User: The target is the HTH gntR-type domain-containing protein from Streptomycetaceae, and the binder is a 63-residue minibinder.
Target sequence: MTPIADETRTVYEKIAVDLRRQIAAGTLRPGDRLDSVRKIAEQFDASPGTAKQALHLLRSWGLVYADSTRGYFVSSEPVPQDETGPGPELEAVMREIRAVRDEVRGLGERLQRLEELVQGAERPAP
Starting binder sequence: PSEAEMADLLDDLRSRADAAASEEEAERLIRELYDAADRVDPKDDLYFQYEIAADNLYDRFFS

Predicted complex (target, then binder):
């Protein structure tokens, strides 16, 4: 069922990809401060935890950085915005991003399983 | 609402958040922090301080 699993993104992945598209399109520019976690969650009809996971993914991609008292900001790192035909260089960057995302996803799955083990005795859902 | 009053409220809510011992208490404080944030200019650093305080409290109890 690989095509189905590959096309089924988690909510936080969908949020991160949407924000990445805004950064790539220049709607969010380097140095811009992102909306708060709550506002992002509301925009995407998600929980604050889900929105935070999306921001963590963007940070792992190098697209945003966090300030502990001021929120999240679009990084000054080069964003692939050259849409005039950046073939092999863009492909190399995308391949690297996919590799990192794959590792982060694997770590997230391990973290989730550990949380399930710890939360196995958590209070029942209503 | 004055910025000084809102900064004082943030300090109070942070103290109460640090002392929170239950998910129910944390949920109430998170809502109080968000309600207070809504009374601050969203371009102001103070707004983000409220939002971050709520987010940090959420992480302590729900992550």
The structures and the rankings discussed here are both computed, by a model that predicts how well each variant engages the target; none of it is measured. The first candidate is E51L. What does Glu51 do before the change, and how does the candidate fare?

Advisor: Glu51 sits on the binder's third helix. It hydrogen-bonds to the target's Ser36, lies against Ser36 and Arg38, and forms a salt bridge with Arg38. With Leu51 the candidate ranks far lower, so the starting design remains the working design. The model no longer places the binder reliably, so there are no new contacts to read. A likely reason is that leucine is uncharged and nonpolar, and can replace neither the salt bridge nor the hydrogen bond.

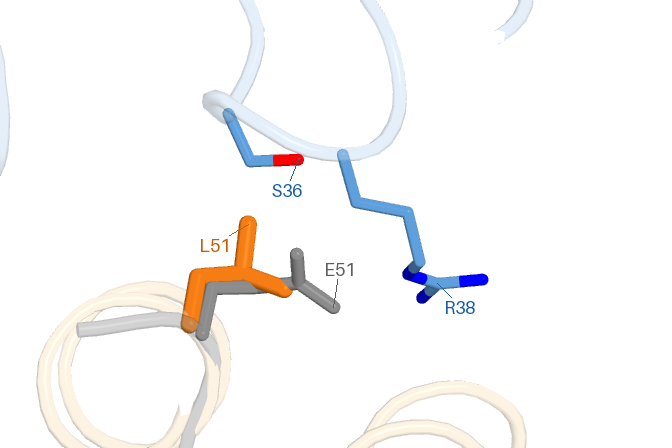
E51L, with the old side chain in gray, the new one in orange and the target's Ser36 and Arg38 in blue; the variant is laid onto the earlier design's pose. The close-ups each come from a single predicted structure, whose polar contacts are dashed; a bond that most other predictions lack is treated as absent in the text.

User: Two positions earlier on the same helix is Gln49. The mutation is Q49L. Does Gln49 have much to lose?

Advisor: On paper, little: its only target contact is a light touch on Thr69. Even so, the candidate ranks far lower and the working design stays put. Leu49 comes without a dependable predicted pose. The faint contact at Thr69 doesn't explain so large a drop. Swapping a polar side chain for a greasy one may matter here, but that is only a guess.

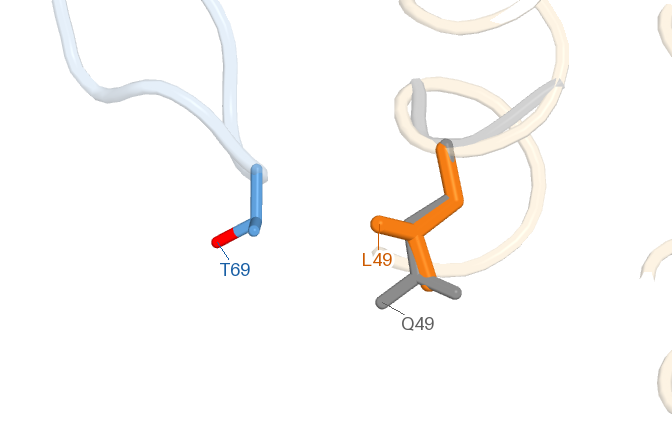
Q49L beside the target's Thr69, with the variant laid onto the earlier design's pose.

User: Now the second helix, with Y34G. Tyr34 lies against the target's Arg38, and glycine has no side chain at all. What happens?

Advisor: The prediction falls a long way: this candidate ranks far lower, and Tyr34 is kept. No trustworthy placement comes with Gly34. The simplest inference is that glycine leaves nothing to cover Arg38, where tyrosine offered a broad aromatic ring.

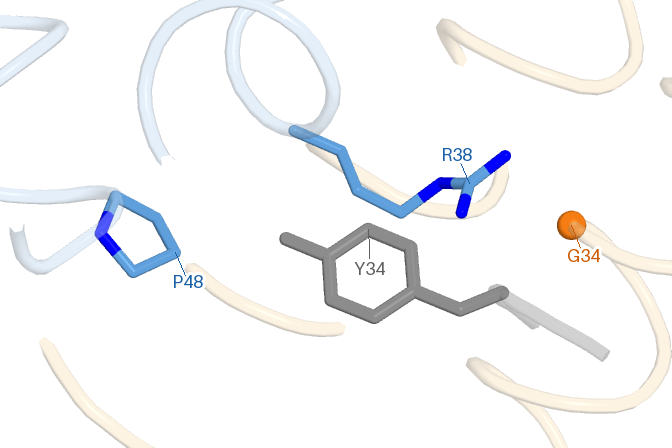
Y34G, with the target's Arg38 and Pro48 drawn.

User: Back to position 51 with E51K. The working design still has Glu51, which bridges to the target's Arg38 and bonds to Ser36. Lysine is long and polar, but its charge is the opposite one.

Advisor: It ranks far lower as well, and Glu51 stays. The model gives no firm position for Lys51. The charge reversal probably counts against it: a positive side chain facing the target's positive Arg38 should repel it rather than pair with it.

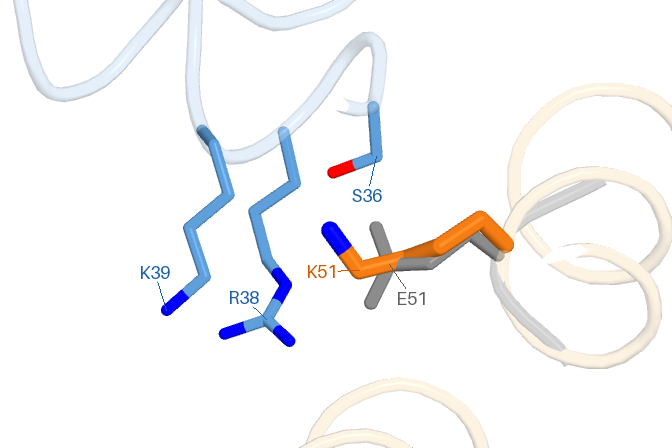
E51K near the target's Ser36, Arg38 and Lys39, with the variant laid onto the earlier design's pose.

User: The next candidate is D44T, in the loop just before the third helix. What is Asp44 touching?

Advisor: Nothing on the target with any consistency. With threonine there, the candidate ranks higher than the working design, by a plain margin, so Thr44 is carried forward. The new side chain only grazes the target's Arg33. That is too slight to account for the gain, and the contacts offer no clear explanation.

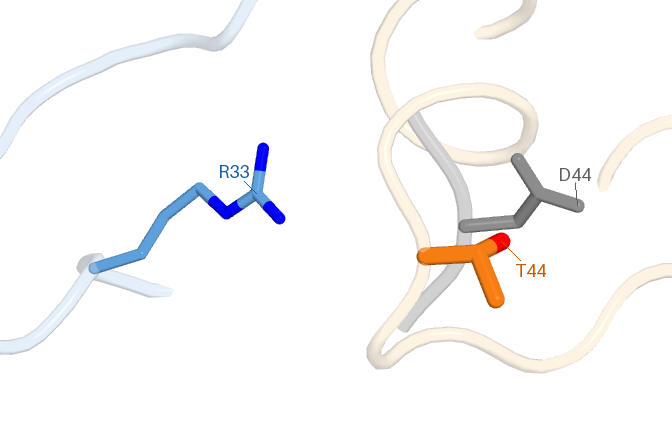
D44T in the binder's loop, beside the target's Arg33.

User: So the working design now carries Thr44. The next candidate changes two residues together, Y34R + F48D. Tyr34 covers the target's Arg38. What about Phe48?

Advisor: Phe48, on the third helix, has the widest reach in the interface: it lies against the target's Arg33, Asp35, Ser36 and Arg70. The pair ranks far lower and is dropped. Neither new residue gets a reliable position. Arg34 would bring positive charge toward Arg38, and Asp48 gives up a large aromatic surface, so either could plausibly hurt. This candidate can't say which does.

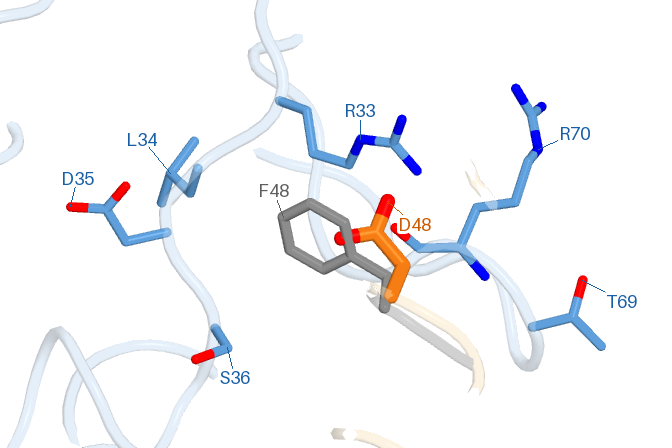
F48D from the double mutant, with the target's Arg33, Leu34, Asp35, Ser36, Thr69 and Arg70 drawn and the variant laid onto the earlier design's pose.

User: F48Q changes Phe48 alone. Glutamine is fairly long and carries no charge. Can it take over the contacts with Arg33, Asp35, Ser36 and Arg70?

Advisor: The prediction says no. The candidate ranks far lower, Phe48 stays, and Gln48 has no settled pose. Because this is a single mutation, the loss belongs to position 48. Glutamine is polar and lacks an aromatic ring, which probably makes it a poor stand-in for phenylalanine's packing.

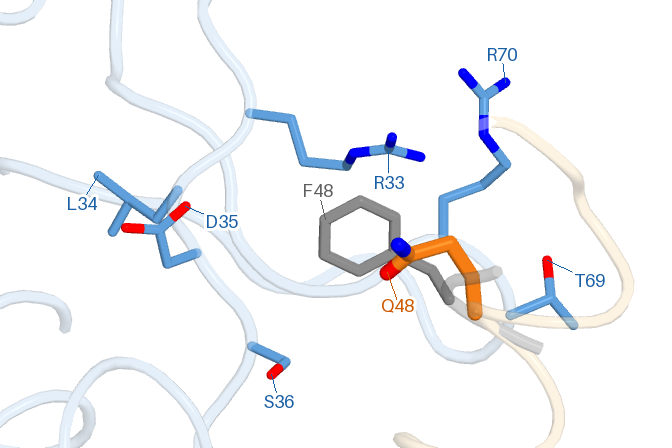
F48Q among the target's Arg33, Leu34, Asp35, Ser36, Thr69 and Arg70.

User: What about a hydrophobic replacement? The candidate is F48L + D59E. Phe48 has the same four neighbors as before, and Asp59, further along the third helix, forms a salt bridge with the target's Lys52.

Advisor: This one also ranks far lower, leaving the working design unchanged. The model can't settle where Leu48 or Glu59 goes. Leucine is hydrophobic but smaller than phenylalanine and not aromatic, which may be part of the problem. Glutamate keeps the negative charge at 59 but is longer. Since the two changes arrive together, neither can be blamed on its own.

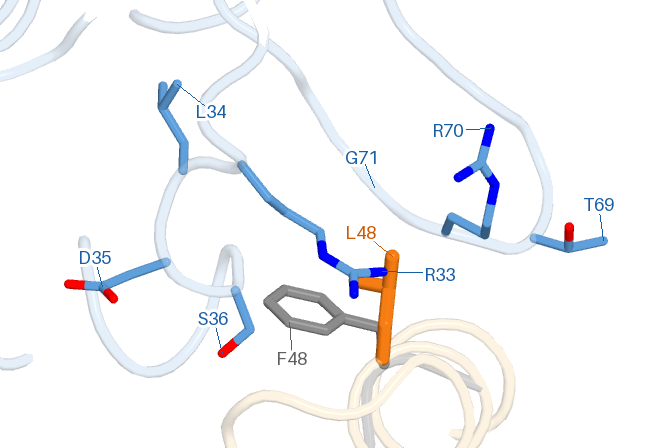
F48L from the double mutant, with the target's Arg33, Leu34, Asp35, Ser36, Thr69, Arg70 and Gly71 drawn and the variant laid onto the earlier design's pose.

User: Next is F48D + E51D. It puts aspartate in place of the packing residue Phe48 and also in place of Glu51, which holds the target's Ser36 and Arg38. Does the shorter acid at 51 cope?

Advisor: The pair ranks far lower and isn't adopted, with no dependable contacts for either aspartate. Asp48 loses the aromatic bulk, while Asp51 keeps its charge on a shorter side chain. Both are reasonable suspects, but the pair alone doesn't divide the loss between them.

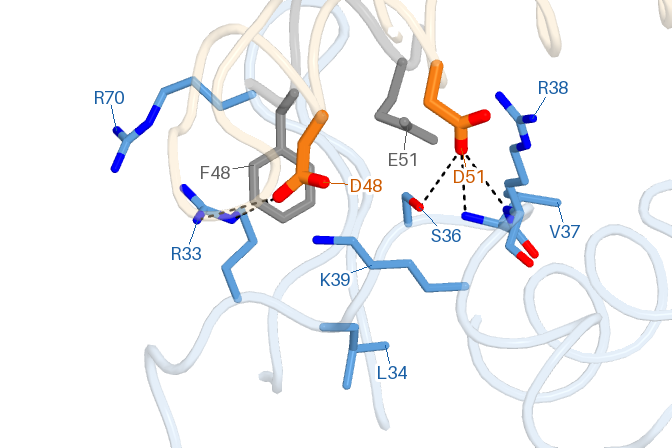
F48D + E51D, with the target's Arg33, Leu34, Ser36, Val37, Arg38, Lys39 and Arg70 drawn.

User: Y47E + E51D keeps Phe48 and brings in Tyr47 instead. What does Tyr47 contribute?

Advisor: Tyr47, also on the third helix, hydrogen-bonds to the target's Ser36 and lies against it. Glu51 reaches the same serine, along with Arg38. With both replaced, the candidate ranks far lower and the working design holds. Neither new residue is placed with any certainty. Glutamate at 47 gives up the aromatic ring, which may cost some packing on Ser36, but its share of the loss can't be separated from that of Asp51.

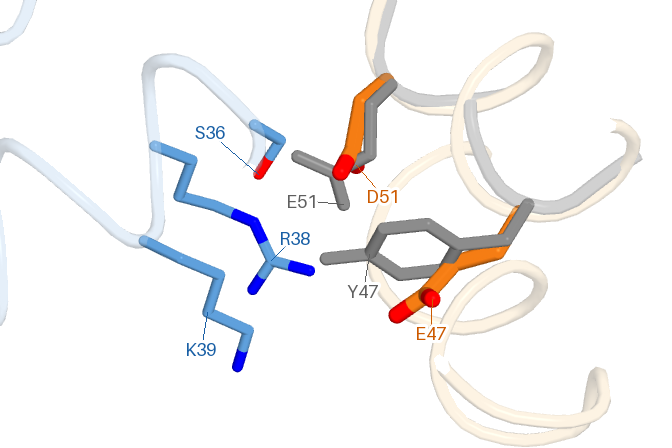
Y47E + E51D near the target's Ser36, Arg38 and Lys39, with the variant laid onto the earlier design's pose.

User: Then take E51D by itself. The negative charge is kept, and only the length of the side chain changes. Is that enough for Ser36 and Arg38?

Advisor: It isn't, according to the prediction: E51D alone ranks far lower, and Glu51 remains. Asp51 has no reliable pose. Aspartate is one carbon shorter than glutamate, so it probably can't serve Ser36 and Arg38 equally well. This also shows that E51D is enough for a large drop without any partner, which leaves the effects of Y47E and F48D in the two preceding pairs unknown.

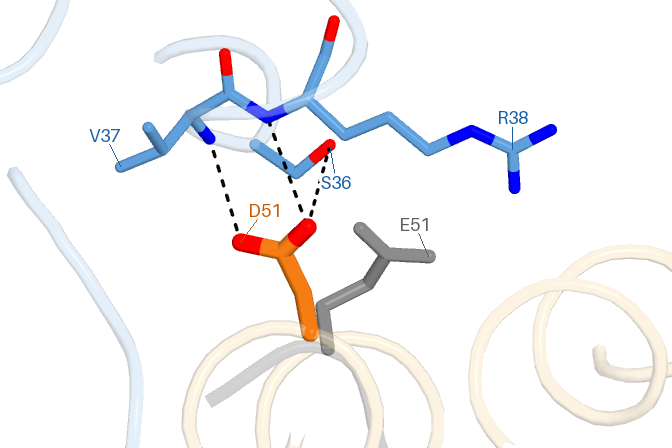
E51D alone, with the target's Ser36, Val37 and Arg38 drawn.

User: Returning to position 49, the candidate is Q49P. Gln49 only brushes the target's Thr69, but it sits within a helix.

Advisor: The candidate ranks far lower, and Gln49 stays. No firm placement is predicted for Pro49. The likely cause is the helix rather than the contact: proline tends to break or kink helices, and this one carries most of the binder's interface residues.

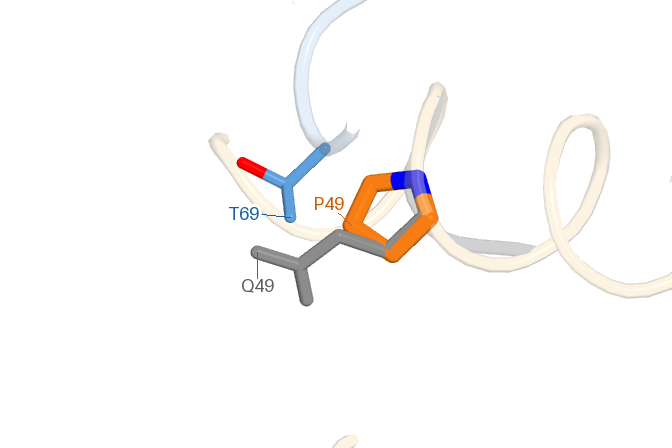
Q49P beside the target's Thr69, with the variant laid onto the earlier design's pose.

User: I52F is next. Ile52 lies against the target's Thr69 and Arg70. Would a larger hydrophobic side chain cover more of them?

Advisor: The model doesn't favor it. The candidate ranks far lower, the working design keeps Ile52, and Phe52 is left without a trustworthy position. Phenylalanine is bulkier than isoleucine, so the space beside Thr69 and Arg70 may be too tight for it.

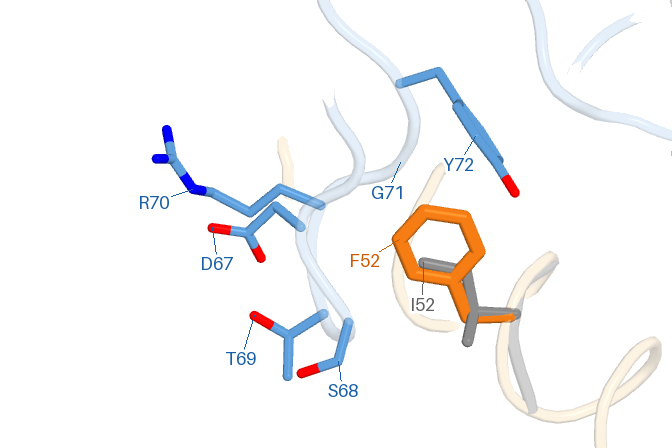
I52F near the target's Asp67, Ser68, Thr69, Arg70, Gly71 and Tyr72, with the variant laid onto the earlier design's pose.

User: One turn further along is Asp55, and the mutation is D55F. What does the aspartate do there?

Advisor: It lies against the target's Lys52 and forms a salt bridge with it. With phenylalanine the candidate ranks far lower and is set aside, and its pose is too uncertain to give contacts. The plainest inference is the loss of negative charge: phenylalanine can't form a salt bridge with lysine.

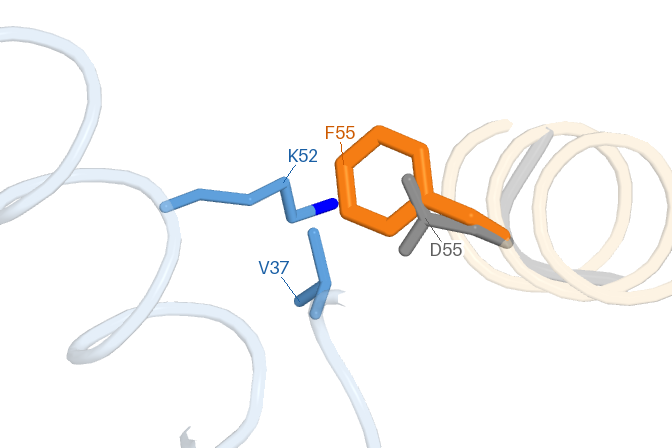
D55F near the target's Val37 and Lys52, with the variant laid onto the earlier design's pose.

User: D38Q, on the second helix, removes a charge too, but keeps the side chain polar. Asp38 forms a salt bridge with the target's Arg38. How does glutamine do?

Advisor: It ranks far lower, so Asp38 stays in the working design. Gln38 has no well-defined position. Polarity alone doesn't seem to be enough here; glutamine is neutral and can't make the charge pair with Arg38.

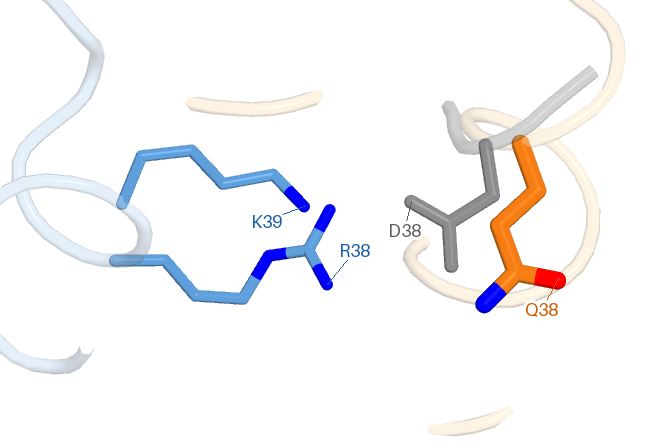
D38Q near the target's Arg38 and Lys39, with the variant laid onto the earlier design's pose.

User: F48W keeps an aromatic residue at 48 and makes it larger. Do the contacts with Arg33, Asp35, Ser36 and Arg70 survive?

Advisor: The ranking is far lower all the same, and Phe48 is retained. Yet the contacts do survive: Trp48 lies against the same four target residues. The losses are nearby in the binder, where Lys43 no longer makes its backbone hydrogen bond to the target's Arg33 and Asp45 no longer lies against Arg70. Tryptophan's extra bulk may push these neighbors out of place.

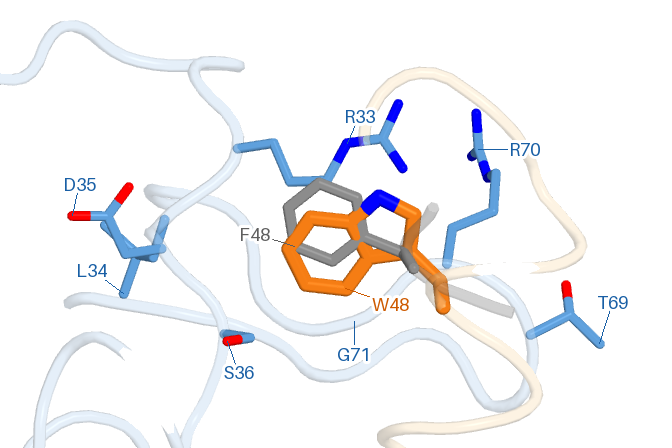
F48W among the target's Arg33, Leu34, Asp35, Ser36, Thr69, Arg70 and Gly71.

User: In the other direction on size, there is F48A + D59M. It shrinks Phe48 and replaces Asp59, the partner of the target's Lys52, with an uncharged residue.

Advisor: The pair ranks far lower, and neither change is kept. Ala48 reaches only Arg70, losing Arg33, Asp35 and Ser36. Met59 still rests against Lys52 but has no salt bridge. The binder's Tyr58 gains a contact with the target's Pro48, which evidently doesn't make up the difference. Alanine's small size fits the lost packing, though the share owed to each mutation stays open.

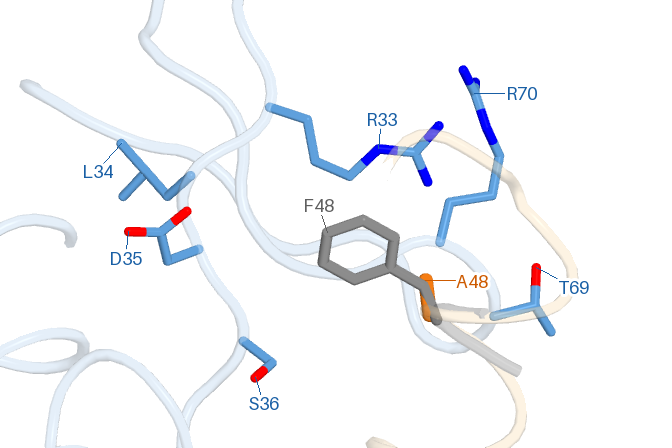
F48A from the double mutant, with the target's Arg33, Leu34, Asp35, Ser36, Thr69 and Arg70 drawn.

User: Q49V puts a smaller hydrophobic residue at 49, where Gln49 lightly touches the target's Thr69. Where does it land?

Advisor: It ranks lower, though not by the wide margin seen with leucine or proline, and Gln49 is kept. Val49 touches Thr69 just as lightly as glutamine did, so the contacts don't explain the decline. The loss of a polar side chain is one possible factor.

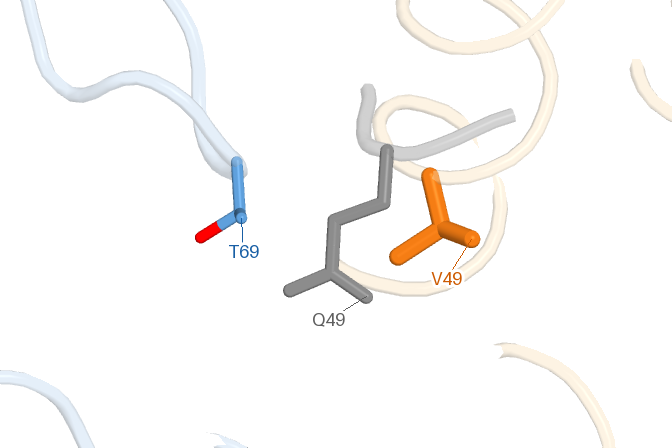
Q49V beside the target's Thr69, with the old binder laid onto the new pose.

User: The next candidate is E5D + Y34H. Glu5 is on the first helix and has no steady target contact; Tyr34 covers the target's Arg38. What does the pair do?

Advisor: It ranks higher than the working design, a plain improvement, so both mutations are carried forward alongside Thr44. His34 still lies against Arg38, and Asp5, like Glu5, has no steady contact with the target. Histidine is also aromatic, which may be why the packing survives, but that doesn't explain why the pair does better than before. Nor can the gain be assigned to either mutation.

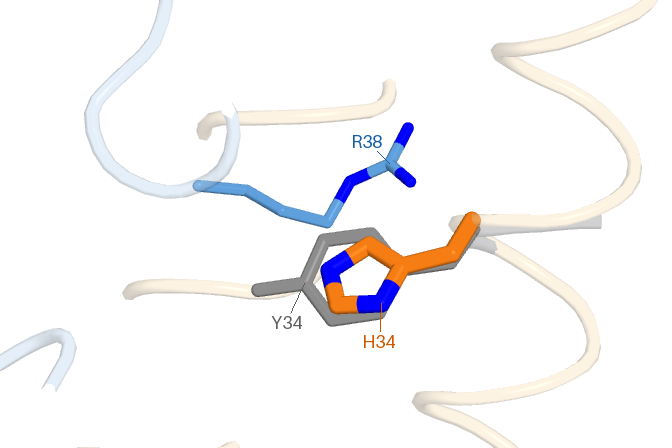
Y34H from the double mutant, beside the target's Arg38.

User: Which design ends up best overall, and what does its interface look like?

Advisor: The best is this working design, which carries E5D, Y34H and D44T.
Final binder sequence: PSEADMADLLDDLRSRADAAASEEEAERLIRELHDAADRVDPKTDLYFQYEIAADNLYDRFFS
It ranks far higher than the starting design, and its interface is predicted with confidence. Most of the original contacts remain. Among the differences, the binder's Asp38 now pairs with the target's Lys39 as well as Arg38, and Asp45 with Arg70 as well as Arg33. Asp55 now lies against Val37 instead of pairing with Lys52, while Asp59 still holds Lys52.

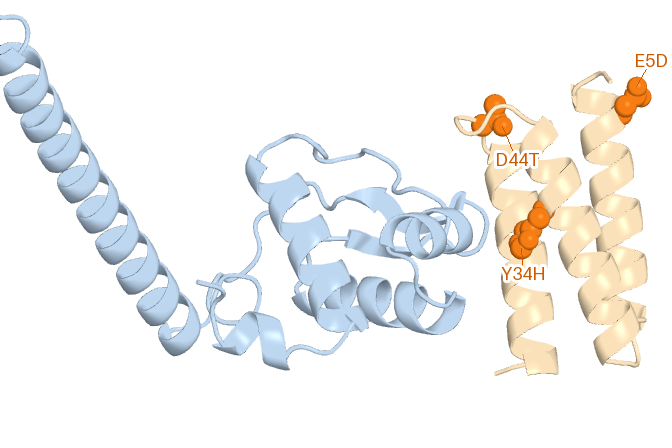
The whole final complex, with the target in pale blue, the binder in pale orange and the changed side chains of E5D, Y34H and D44T as orange spheres.

User: What, then, does this target want from a binder?

Advisor: The predictions favor negative charge set against the target's positive patch, with a well-fitted aromatic residue in the middle.

Position 51 is the clearest case. It wants glutamate, since losing the charge, reversing it or shortening the side chain each brings a large predicted drop. Asp38 is best kept for its charge opposite Arg38, as neutral glutamine fares badly. Asp55 shouldn't become phenylalanine, although its exact partner differs between the first and final designs. Asp45 and Asp59 also make salt bridges, but Asp45 is never changed and Asp59 only alongside Phe48, so their importance is inferred from contacts.

Position 48 wants phenylalanine. Glutamine and the larger tryptophan both fail alone in the predictions; leucine, alanine and aspartate appear only in failing pairs, so the evidence against them is weaker. Ile52 should keep its size, because phenylalanine there is predicted to do much worse. Tyr47 makes good contacts with Ser36, but its own weight is untested.

At 34, an aromatic side chain over Arg38 looks right: tyrosine and histidine both hold that contact, and glycine does poorly. Histidine's advantage remains tied to E5D. Gln49 is worth leaving alone despite its faint contact, with leucine and proline much worse and valine moderately so. Thr44 is favored over aspartate, for reasons the contacts don't reveal.

These are lessons about predicted binding. Whether any of these designs binds in reality is unknown.